# An antibody Fv against a response regulator receiver protein

The starting design is an antibody Fv that sits across two helical stretches and a loop of its target, a response regulator receiver protein from Desulfonatronovibrionaceae. All structures here are computer models, and the binding outcomes are predicted from them rather than measured.

Target: MARVLIVEDSVFQRTILKRIVQQSGHEAVEAASGREGLRKIDELQPDLILLDLLMPDINGFQVLQVLESKHVKTPVVVVTADVQETTRQKCQEHGVVELVNKPVNDEKMFEVLNNHLGSR

Starting design: VH: EVQLVQSGAEVKKPGASVKVSCKASGYTFTDYPYHWVRQAPGQGLEWIGGIVPENGDTYYRRKFQGRVTMTADTSTSTVYMELSSLRSEDTAVYYCARVLSEGPYLGDPIAYWGQGTLVTVSS VL: DVQVTQSPSSLSASVGDRVTITCRSSQSIPSSSLLKHLSWYLHKPGKAPQLLIYDAILLQSGVPDRFSGSGSGTDFTLTISSLQPEDFATYYCLQQQPGSSTFGQGTKVEIK

Structure prediction before any mutation:
């Protein structure tokens, strides 16, 4: 059992991701904003972060910027509705371990969780 | 669009009170904390205090404790600051401001500011 | 009580100059903190303050990238890489704690 932090401002999207994480046998912790996400990374030291990019007032790239500046090693999986190639390239530049497109497919997300939590 | 619109300039005598209003629009009022900050002539910015409308919590700089009261009216999306026992050194421009991020954390960055309200205290 | 001291109190500079302003807090920002709770503001007479940098390093939306922030612990720096005419103003750092906020005394940047 691992601790997975979900950073997503949409209640609907957070609920979906929470259900998937719990069905995978892991503890789900929620953050409704980028700032709350950073606060919980400090407090809880999660094993994996599911991060939305499109958030107001600290977007996902700004979260990544903070994590890089502090050399946080926790793997980050981006979950986003933005399908542009430039977004994918920027995620790779920030060391994101995987990008998952919305709408979230349960089977795909189970695979992603297994891939990045098996090596903890 | 986030907007904070403050009440107009005030002229007061020493010993009086002043109540400044700050009406929020363009977002859900109760999702964010608010600060009050002032600047006296020739001086820097000075934090007065803040309020979290979601739960009604207030925080005041020690210097103002006992003279300042901050309130929120959710039905009008308005925060208020009342400063009593006015002195000439209370002459300043008073700003209301909202934090950047949604949540109950007054310590989040201050990002959106009202236009300021000049309060003049003179005999 | 947290005390916040800026240096210098004023400076004269020309358009194109690199400007550095420092902010020192009497209390260290907690070592566990990914959030530094240190912000920088620009303030011109007759206008509301404008947020430039938050959490020591993050650029506010709409602020030009000639502005940057750095630092940790008790010492923080605002840098303007190439001063522009609109940058002549007074700059403030702000340190925030859960129940209080403290501005530095300000740094006035004047045209030489």
């Amino acid at each position: 059992m691992a601790r997975v932090l979900i950073v997503e401002d949409s209640v609907f999207q957070r609920t979906i991701l929470k259900r998937i994480v719990q069905q995978s046998g892991h503890e789900a912790v929620e953050a409704a904003s980028g700032r709350e996400g950073l606060r919980k990374i400090d407090e809880l030291q999660p094993d994996l972060i599911l991060l939305d990019l499109l958030m107001p007032d600290i977007n996902g790239f700004q979260v990544l910027q903070v994590l890089e500046s502090k050399h946080v090693k926790t793997p980050v999986v981006v979950v986003t509705a933005d399908v542009q190639e430039t977004t994918r390239q920027k995620c790779q530049e920030h060391g994101v371990v995987e990008l998952v497109n919305k709408p979230v497919n349960d089977e795909k997300m189970f695979e992603v969780l297994n891939n990045h939590l098996g090596s903890r | 669009e986030v907007q904070l619109v403050q009440s107009g300039a005030e002229v007061k005598k020493p010993g009086a009170s002043v109540k400044v209003s700050c009406k929020a629009s363009g977002y859900t009022f109760t999702d964010y904390p608010y600060h009050w900050v002032r600047q006296a002539p020739g001086q820097g910015l000075e934090w007065i205090g803040g309020i979290v409308p979601e739960n009604g919590d207030t925080y005041y700089r020690r210097k103002f404790q006992g003279r300042v009261t901050m309130t929120a009216d959710t039905s009008t999306s308005t925060v208020y600051m009342e400063l009593s026992s006015l002195r000439s050194e209370d002459t300043a421009v008073y700003y209301c401001a909202r934090v950047l991020s949604e949540g109950p954390y007054l310590g989040d960055p201050i990002a959106y500011w009202g236009q300021g309200t000049l309060v003049t205290v003179s005999s | 009580d947290v005390q916040v001291t800026q240096s210098p109190s004023s400076l004269s500079a020309s358009v194109g100059d690199r400007v550095t302003i420092t902010c020192r807090s009497s209390q260290s920002i907690p070592s566990s903190s990914l959030l530094k709770h240190l912000s920088w503001y620009l303030h011109k007479p007759g206008k509301a303050p404008q947020l430039l940098i938050y959490d020591a390093i993050l650029l506010q939306s709409g602020v030009p990238d000639r502005f940057s922030g750095s630092g940790s612990g008790t010492d923080f720096t605002l840098t303007i890489s190439s001063l522009q005419p609109e940058d002549f103003a007074t700059y403030y750092c702000l340190q925030q704690q859960p129940g209080s906020s403290t501005f530095g005394q300000g740094t006035k940047v004047e045209i030489k």

HC and LC mark the binder's heavy and light chains, each numbered sequentially rather than by an antibody scheme. CDR-H3 meets target Arg35 and Arg39, CDR-L1 lies against the same helix and reaches target Lys70, and CDR-L2 covers target Gln62, Gln65 and Val66. Each mutant is made from and compared with the parent, the best design so far.

## The LC loops and CDR-H3

What happens when LC p.Ser32Tyr is combined with LC p.Leu58His?

Prediction: The mutant is predicted to bind far worse, and the parent stays. LC Ser32 only grazes target Asp42, while LC Leu58 rests against target Gln62, Gln65 and Val66. A polar histidine ring may suit that patch poorly, or tyrosine may crowd CDR-L1. The mutant cannot be placed reliably on the target, so its contacts are unknown.

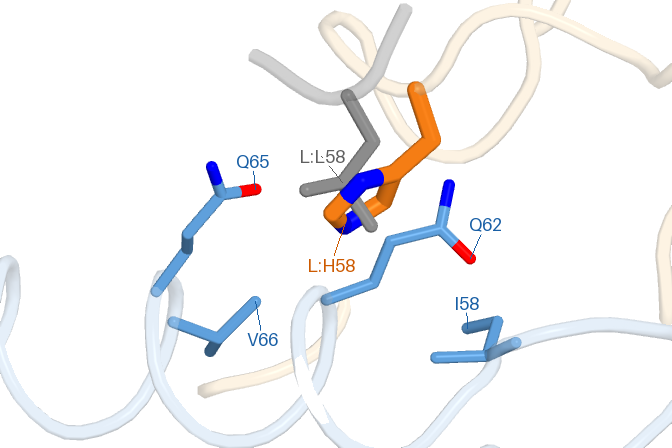
LC p.Leu58His beside target Ile58, Gln62, Gln65 and Val66, with the old side chain gray, the new one orange and target residues blue. In every panel, a dashed line is a polar contact in that particular model; the text counts only contacts that most of the models share.

How does the design respond to HC p.Val99Thr with HC p.Gly107Glu?

Prediction: It is a better predicted binder and becomes the parent, carrying both mutations forward. HC position 99 has no steady target contact as valine or threonine. HC Gly107 has none either, whereas the glutamate brushes target Arg39. An acid near this arginine may add attraction, but so light a contact does not settle which mutation helps.

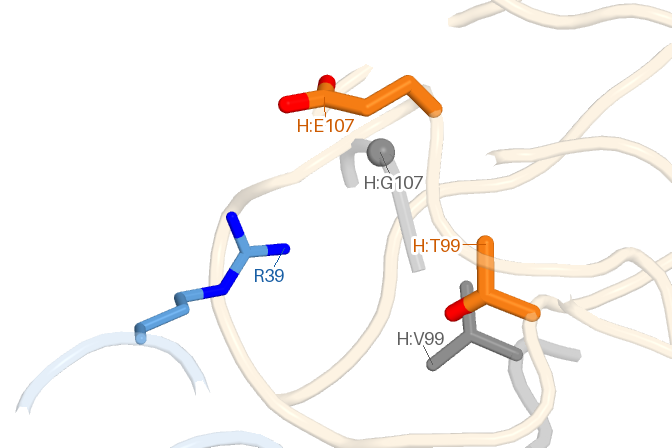
HC p.Gly107Glu and HC p.Val99Thr, shown with target Arg39.

What do HC p.Leu100Asp and HC p.Ser101Thr do together?

Prediction: The pair is predicted to be harmless but brings no gain, and is not kept. HC Leu100 lightly touches target Asp57, while the aspartate forms a salt bridge with target Arg35. HC Thr101 keeps serine's packing against that arginine, but hydrogen-bonds to it instead of to target Asp57. The gains and losses may cancel.

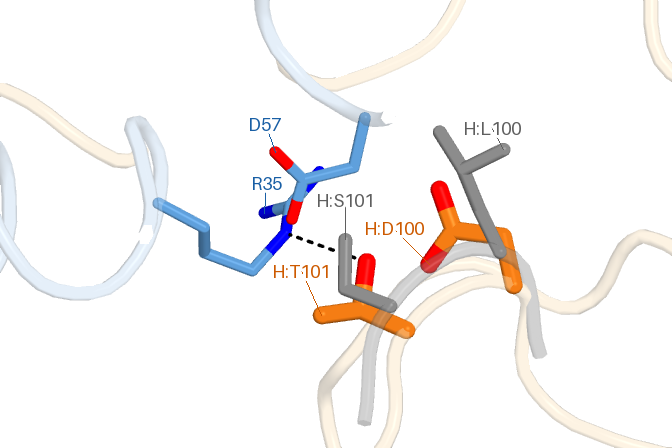
HC p.Ser101Thr and HC p.Leu100Asp near target Arg35 and Asp57.

## CDR-L2 and its neighbours

How does a mutant with LC p.Ser33Arg and LC p.Leu58Tyr fare?

Prediction: It is a far poorer predicted binder and is set aside. In the parent, LC Ser33 skims target Asp42 and Lys70. With no dependable model of the new contacts, one inference is that tyrosine is too bulky for the place LC Leu58 fills beside target Val66. The long, positive arginine could also contribute.

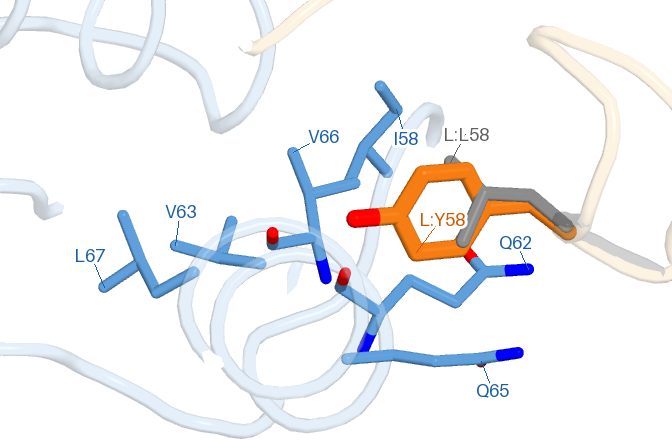
LC p.Leu58Tyr overlaid on the parent's pose, with target Ile58, Gln62, Val63, Gln65, Val66 and Leu67.

What is the effect of HC p.Pro109Leu plus LC p.Leu59Gly?

Prediction: These mutations are predicted to be very harmful and are dropped. HC Pro109 lies against target Arg35, and the backbone of LC Leu59 hydrogen-bonds to target Gln62. Glycine could still make that bond, but losing a proline and adding a glycine may loosen both loops. Where the mutant sits is uncertain.

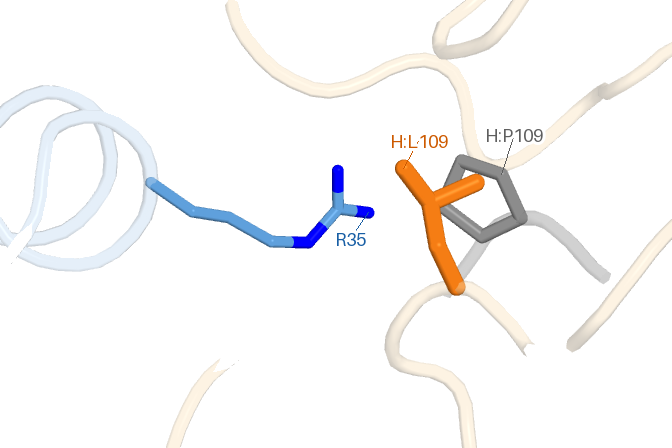
HC p.Pro109Leu next to target Arg35.

What follows from HC p.Tyr105Glu and LC p.Asp55Gly?

Prediction: The mutant is predicted to bind much worse, leaving the parent in place. HC Tyr105 leans on target Arg39, and LC Asp55 forms a salt bridge with target Arg35. No trustworthy pose emerges, but glycine cannot keep that bridge, and glutamate, despite its complementary charge, may not replace an aromatic ring's broad contact.

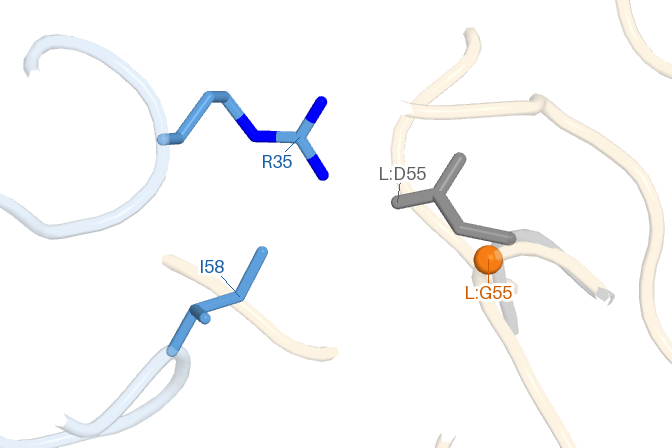
LC p.Asp55Gly with target Arg35 and Ile58.

How does HC p.Tyr105Val with LC p.Leu58Thr compare with the parent?

Prediction: It is a much poorer predicted binder and is not retained. Both new side chains are shorter and branch close to the backbone. Valine may fall short of target Arg39, and threonine may cover less of the patch around target Val66, though the model is too uncertain to show either.

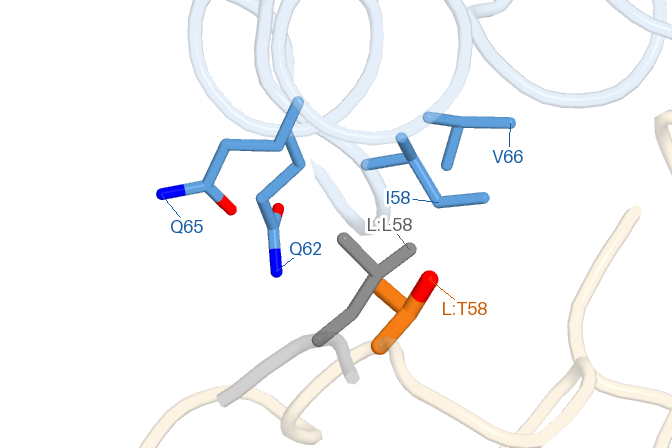
LC p.Leu58Thr among target Ile58, Gln62, Gln65 and Val66.

What comes of pairing LC p.Ser33Lys with LC p.Leu59Thr?

Prediction: This mutant is predicted to bind about as well as the parent, which stays. LC Lys33 makes the same glancing contacts with target Asp42 and Lys70 as serine. LC Thr59 preserves the hydrogen bond to target Gln62, plausibly because that bond uses the binder's backbone rather than its side chain.

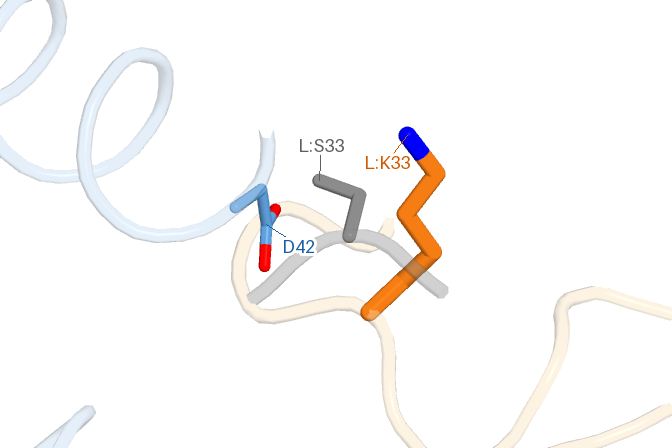
LC p.Ser33Lys near target Asp42.

## Around the target helix from Arg35 to Asp42

What happens with HC p.Ser101Asp and LC p.Leu34Ile?

Prediction: The combination is predicted to be very harmful and is discarded. HC Ser101 contacts target Arg35 and hydrogen-bonds to target Asp57, which an aspartate might repel. LC Leu34 nestles among target Leu38, Ile41, Asp42, Val66 and Lys70, with a backbone hydrogen bond to that Asp42. Isoleucine is similarly hydrophobic, but its different branching may spoil the fit. The new contacts are unresolved.

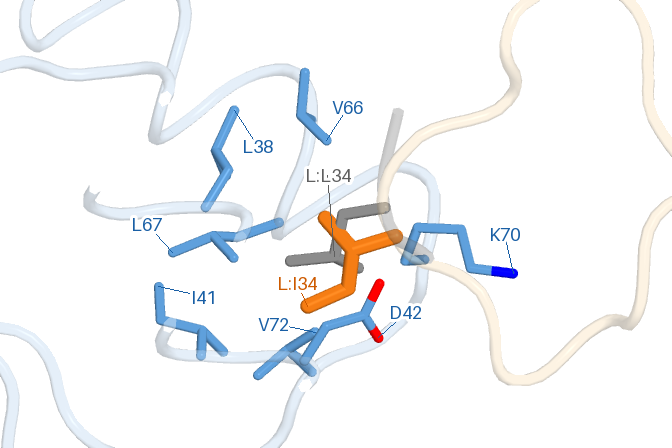
LC p.Leu34Ile with target Leu38, Ile41, Asp42, Val66, Leu67, Lys70 and Val72.

How do HC p.Asp108Glu and LC p.Leu58Asn affect the design?

Prediction: It is predicted to bind far worse, so neither is kept. HC Asp108 presses against target Arg35 and forms salt bridges with both it and target Arg39. Glutamate keeps the charge but may overreach, while asparagine takes away leucine's nonpolar surface beside target Val66. Without a reliable pose, either explanation is possible.

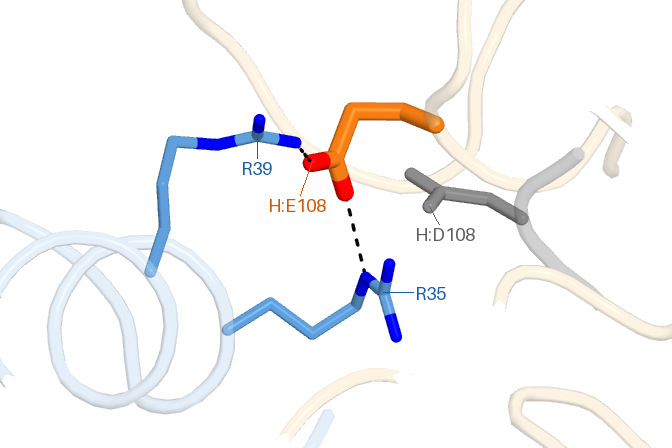
HC p.Asp108Glu beside target Arg35 and Arg39.

What about HC p.Asp108Gln together with HC p.Pro109Gln?

Prediction: The result is a far poorer predicted binder, and the parent stands. Neutral glutamine cannot reproduce the aspartate's salt bridges to target Arg35 and Arg39, and the proline ring that rests on the first of these is also gone. Both losses may matter, although the mutant's placement remains unclear.

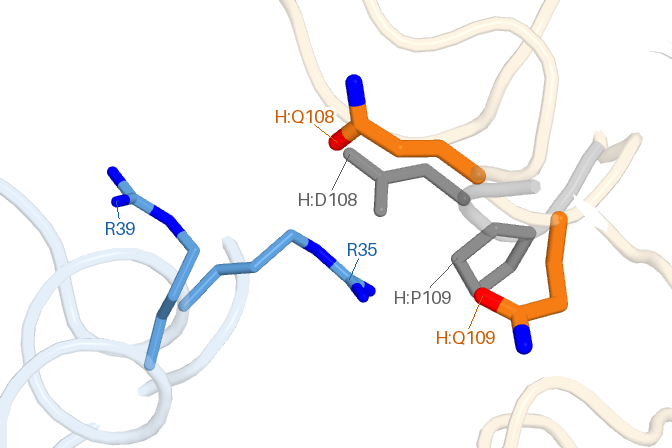
HC p.Asp108Gln and HC p.Pro109Gln with target Arg35 and Arg39.

How does LC p.Ser33Lys fare alongside LC p.Leu35Asp?

Prediction: The pair is predicted to be highly harmful and is left behind. LC Leu35 packs against target Arg35, Leu38 and Arg39, and the mutant yields no credible pose for comparison. Since the same lysine is tolerated in an earlier mutant, aspartate is the likelier cause. This spot probably offers nonpolar surface, from the target's leucine and arginine stems, despite the positive charges nearby.

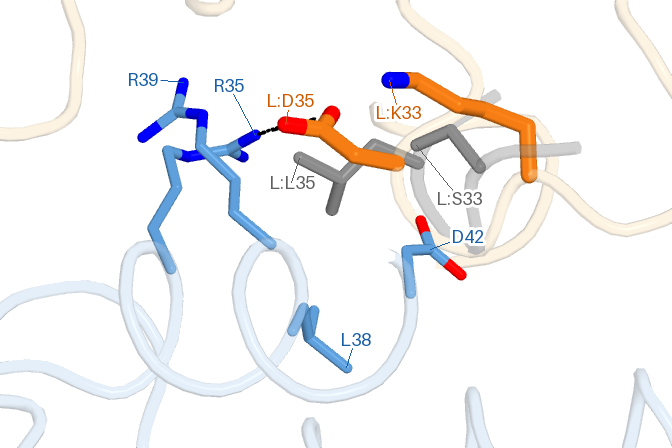
LC p.Leu35Asp and LC p.Ser33Lys with target Arg35, Leu38, Arg39 and Asp42.

## Around the target helix from Gln62 to Lys70

What results from HC p.Tyr105Gln with LC p.Leu58Asn?

Prediction: The mutant is predicted to bind much worse and is not carried forward. Polar amides replace the ring against target Arg39 and the leucine against target Gln62, Gln65 and Val66. Lost packing is a reasonable inference, though the new contacts cannot be read with confidence.

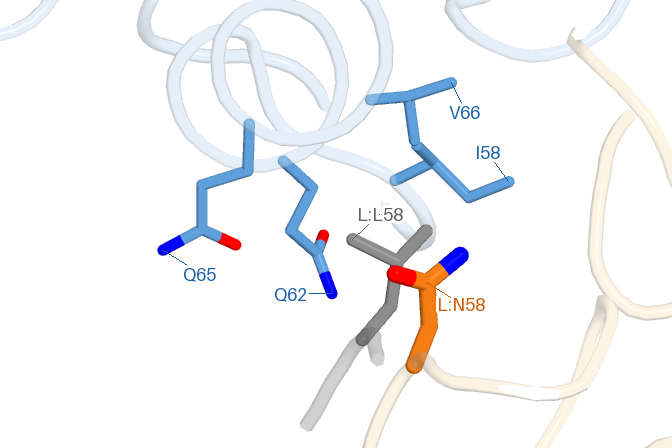
LC p.Leu58Asn near target Ile58, Gln62, Gln65 and Val66.

What do LC p.Ser33Asn and LC p.Lys36Asp do together?

Prediction: The mutant is predicted to bind far better and becomes the parent. LC Lys36 only grazes target Lys70, a like charge, whereas the aspartate forms a salt bridge with it. LC Asn33 keeps serine's faint contacts with target Asp42 and Lys70. Turning repulsion into attraction is a plausible explanation, though neither mutation is tested alone. Elsewhere, LC Leu58 gains contact with target Ile58, while LC Leu34 loses its packing against target Val66 and its backbone hydrogen bond to target Asp42.

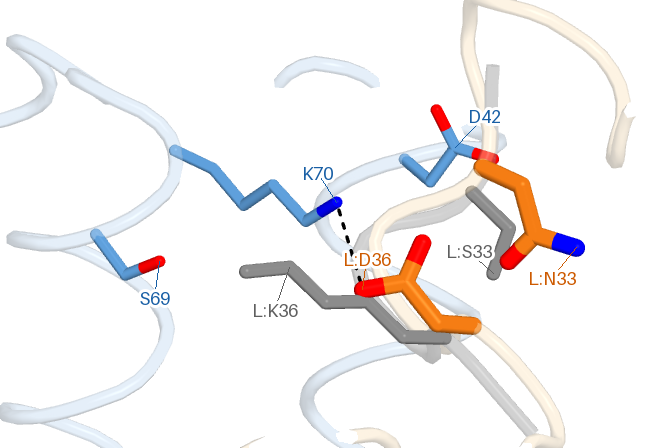
LC p.Ser33Asn and LC p.Lys36Asp with target Asp42, Ser69 and Lys70.

## The whole interface

The best design overall carries HC p.Val99Thr, HC p.Gly107Glu, LC p.Ser33Asn and LC p.Lys36Asp. It is a far better predicted binder than the start, and its interface is modelled with moderate confidence.

Final design: VH: EVQLVQSGAEVKKPGASVKVSCKASGYTFTDYPYHWVRQAPGQGLEWIGGIVPENGDTYYRRKFQGRVTMTADTSTSTVYMELSSLRSEDTAVYYCARTLSEGPYLEDPIAYWGQGTLVTVSS VL: DVQVTQSPSSLSASVGDRVTITCRSSQSIPSSNLLDHLSWYLHKPGKAPQLLIYDAILLQSGVPDRFSGSGSGTDFTLTISSLQPEDFATYYCLQQQPGSSTFGQGTKVEIK

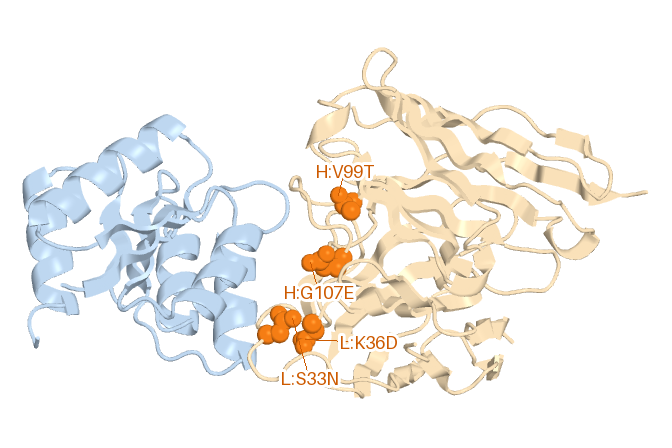
The whole final complex, with the target pale blue, the binder pale orange and side chains that differ from the start as orange spheres.

The predictions favor acids facing the target's basic residues: HC Asp108 at Arg35 and Arg39, LC Asp55 at Arg35, LC Asp36 at Lys70, and perhaps HC Glu107 near Arg39. They also favor leucines at LC 34, 35 and 58 against the helices, with the rings of HC Tyr105 and HC Pro109 against the arginines. LC Tyr54 and LC Ile57 add packing and hydrogen bonds but are never varied. LC 33, and LC 59 with its backbone contact, tolerate some change.

Because the mutations come in pairs, advice on any one position is an inference. With that caution, the predictions favor avoiding a positive charge opposite target Lys70, polar or differently shaped replacements for the three leucines, and the loss of the acids and rings that meet target Arg35 and Arg39.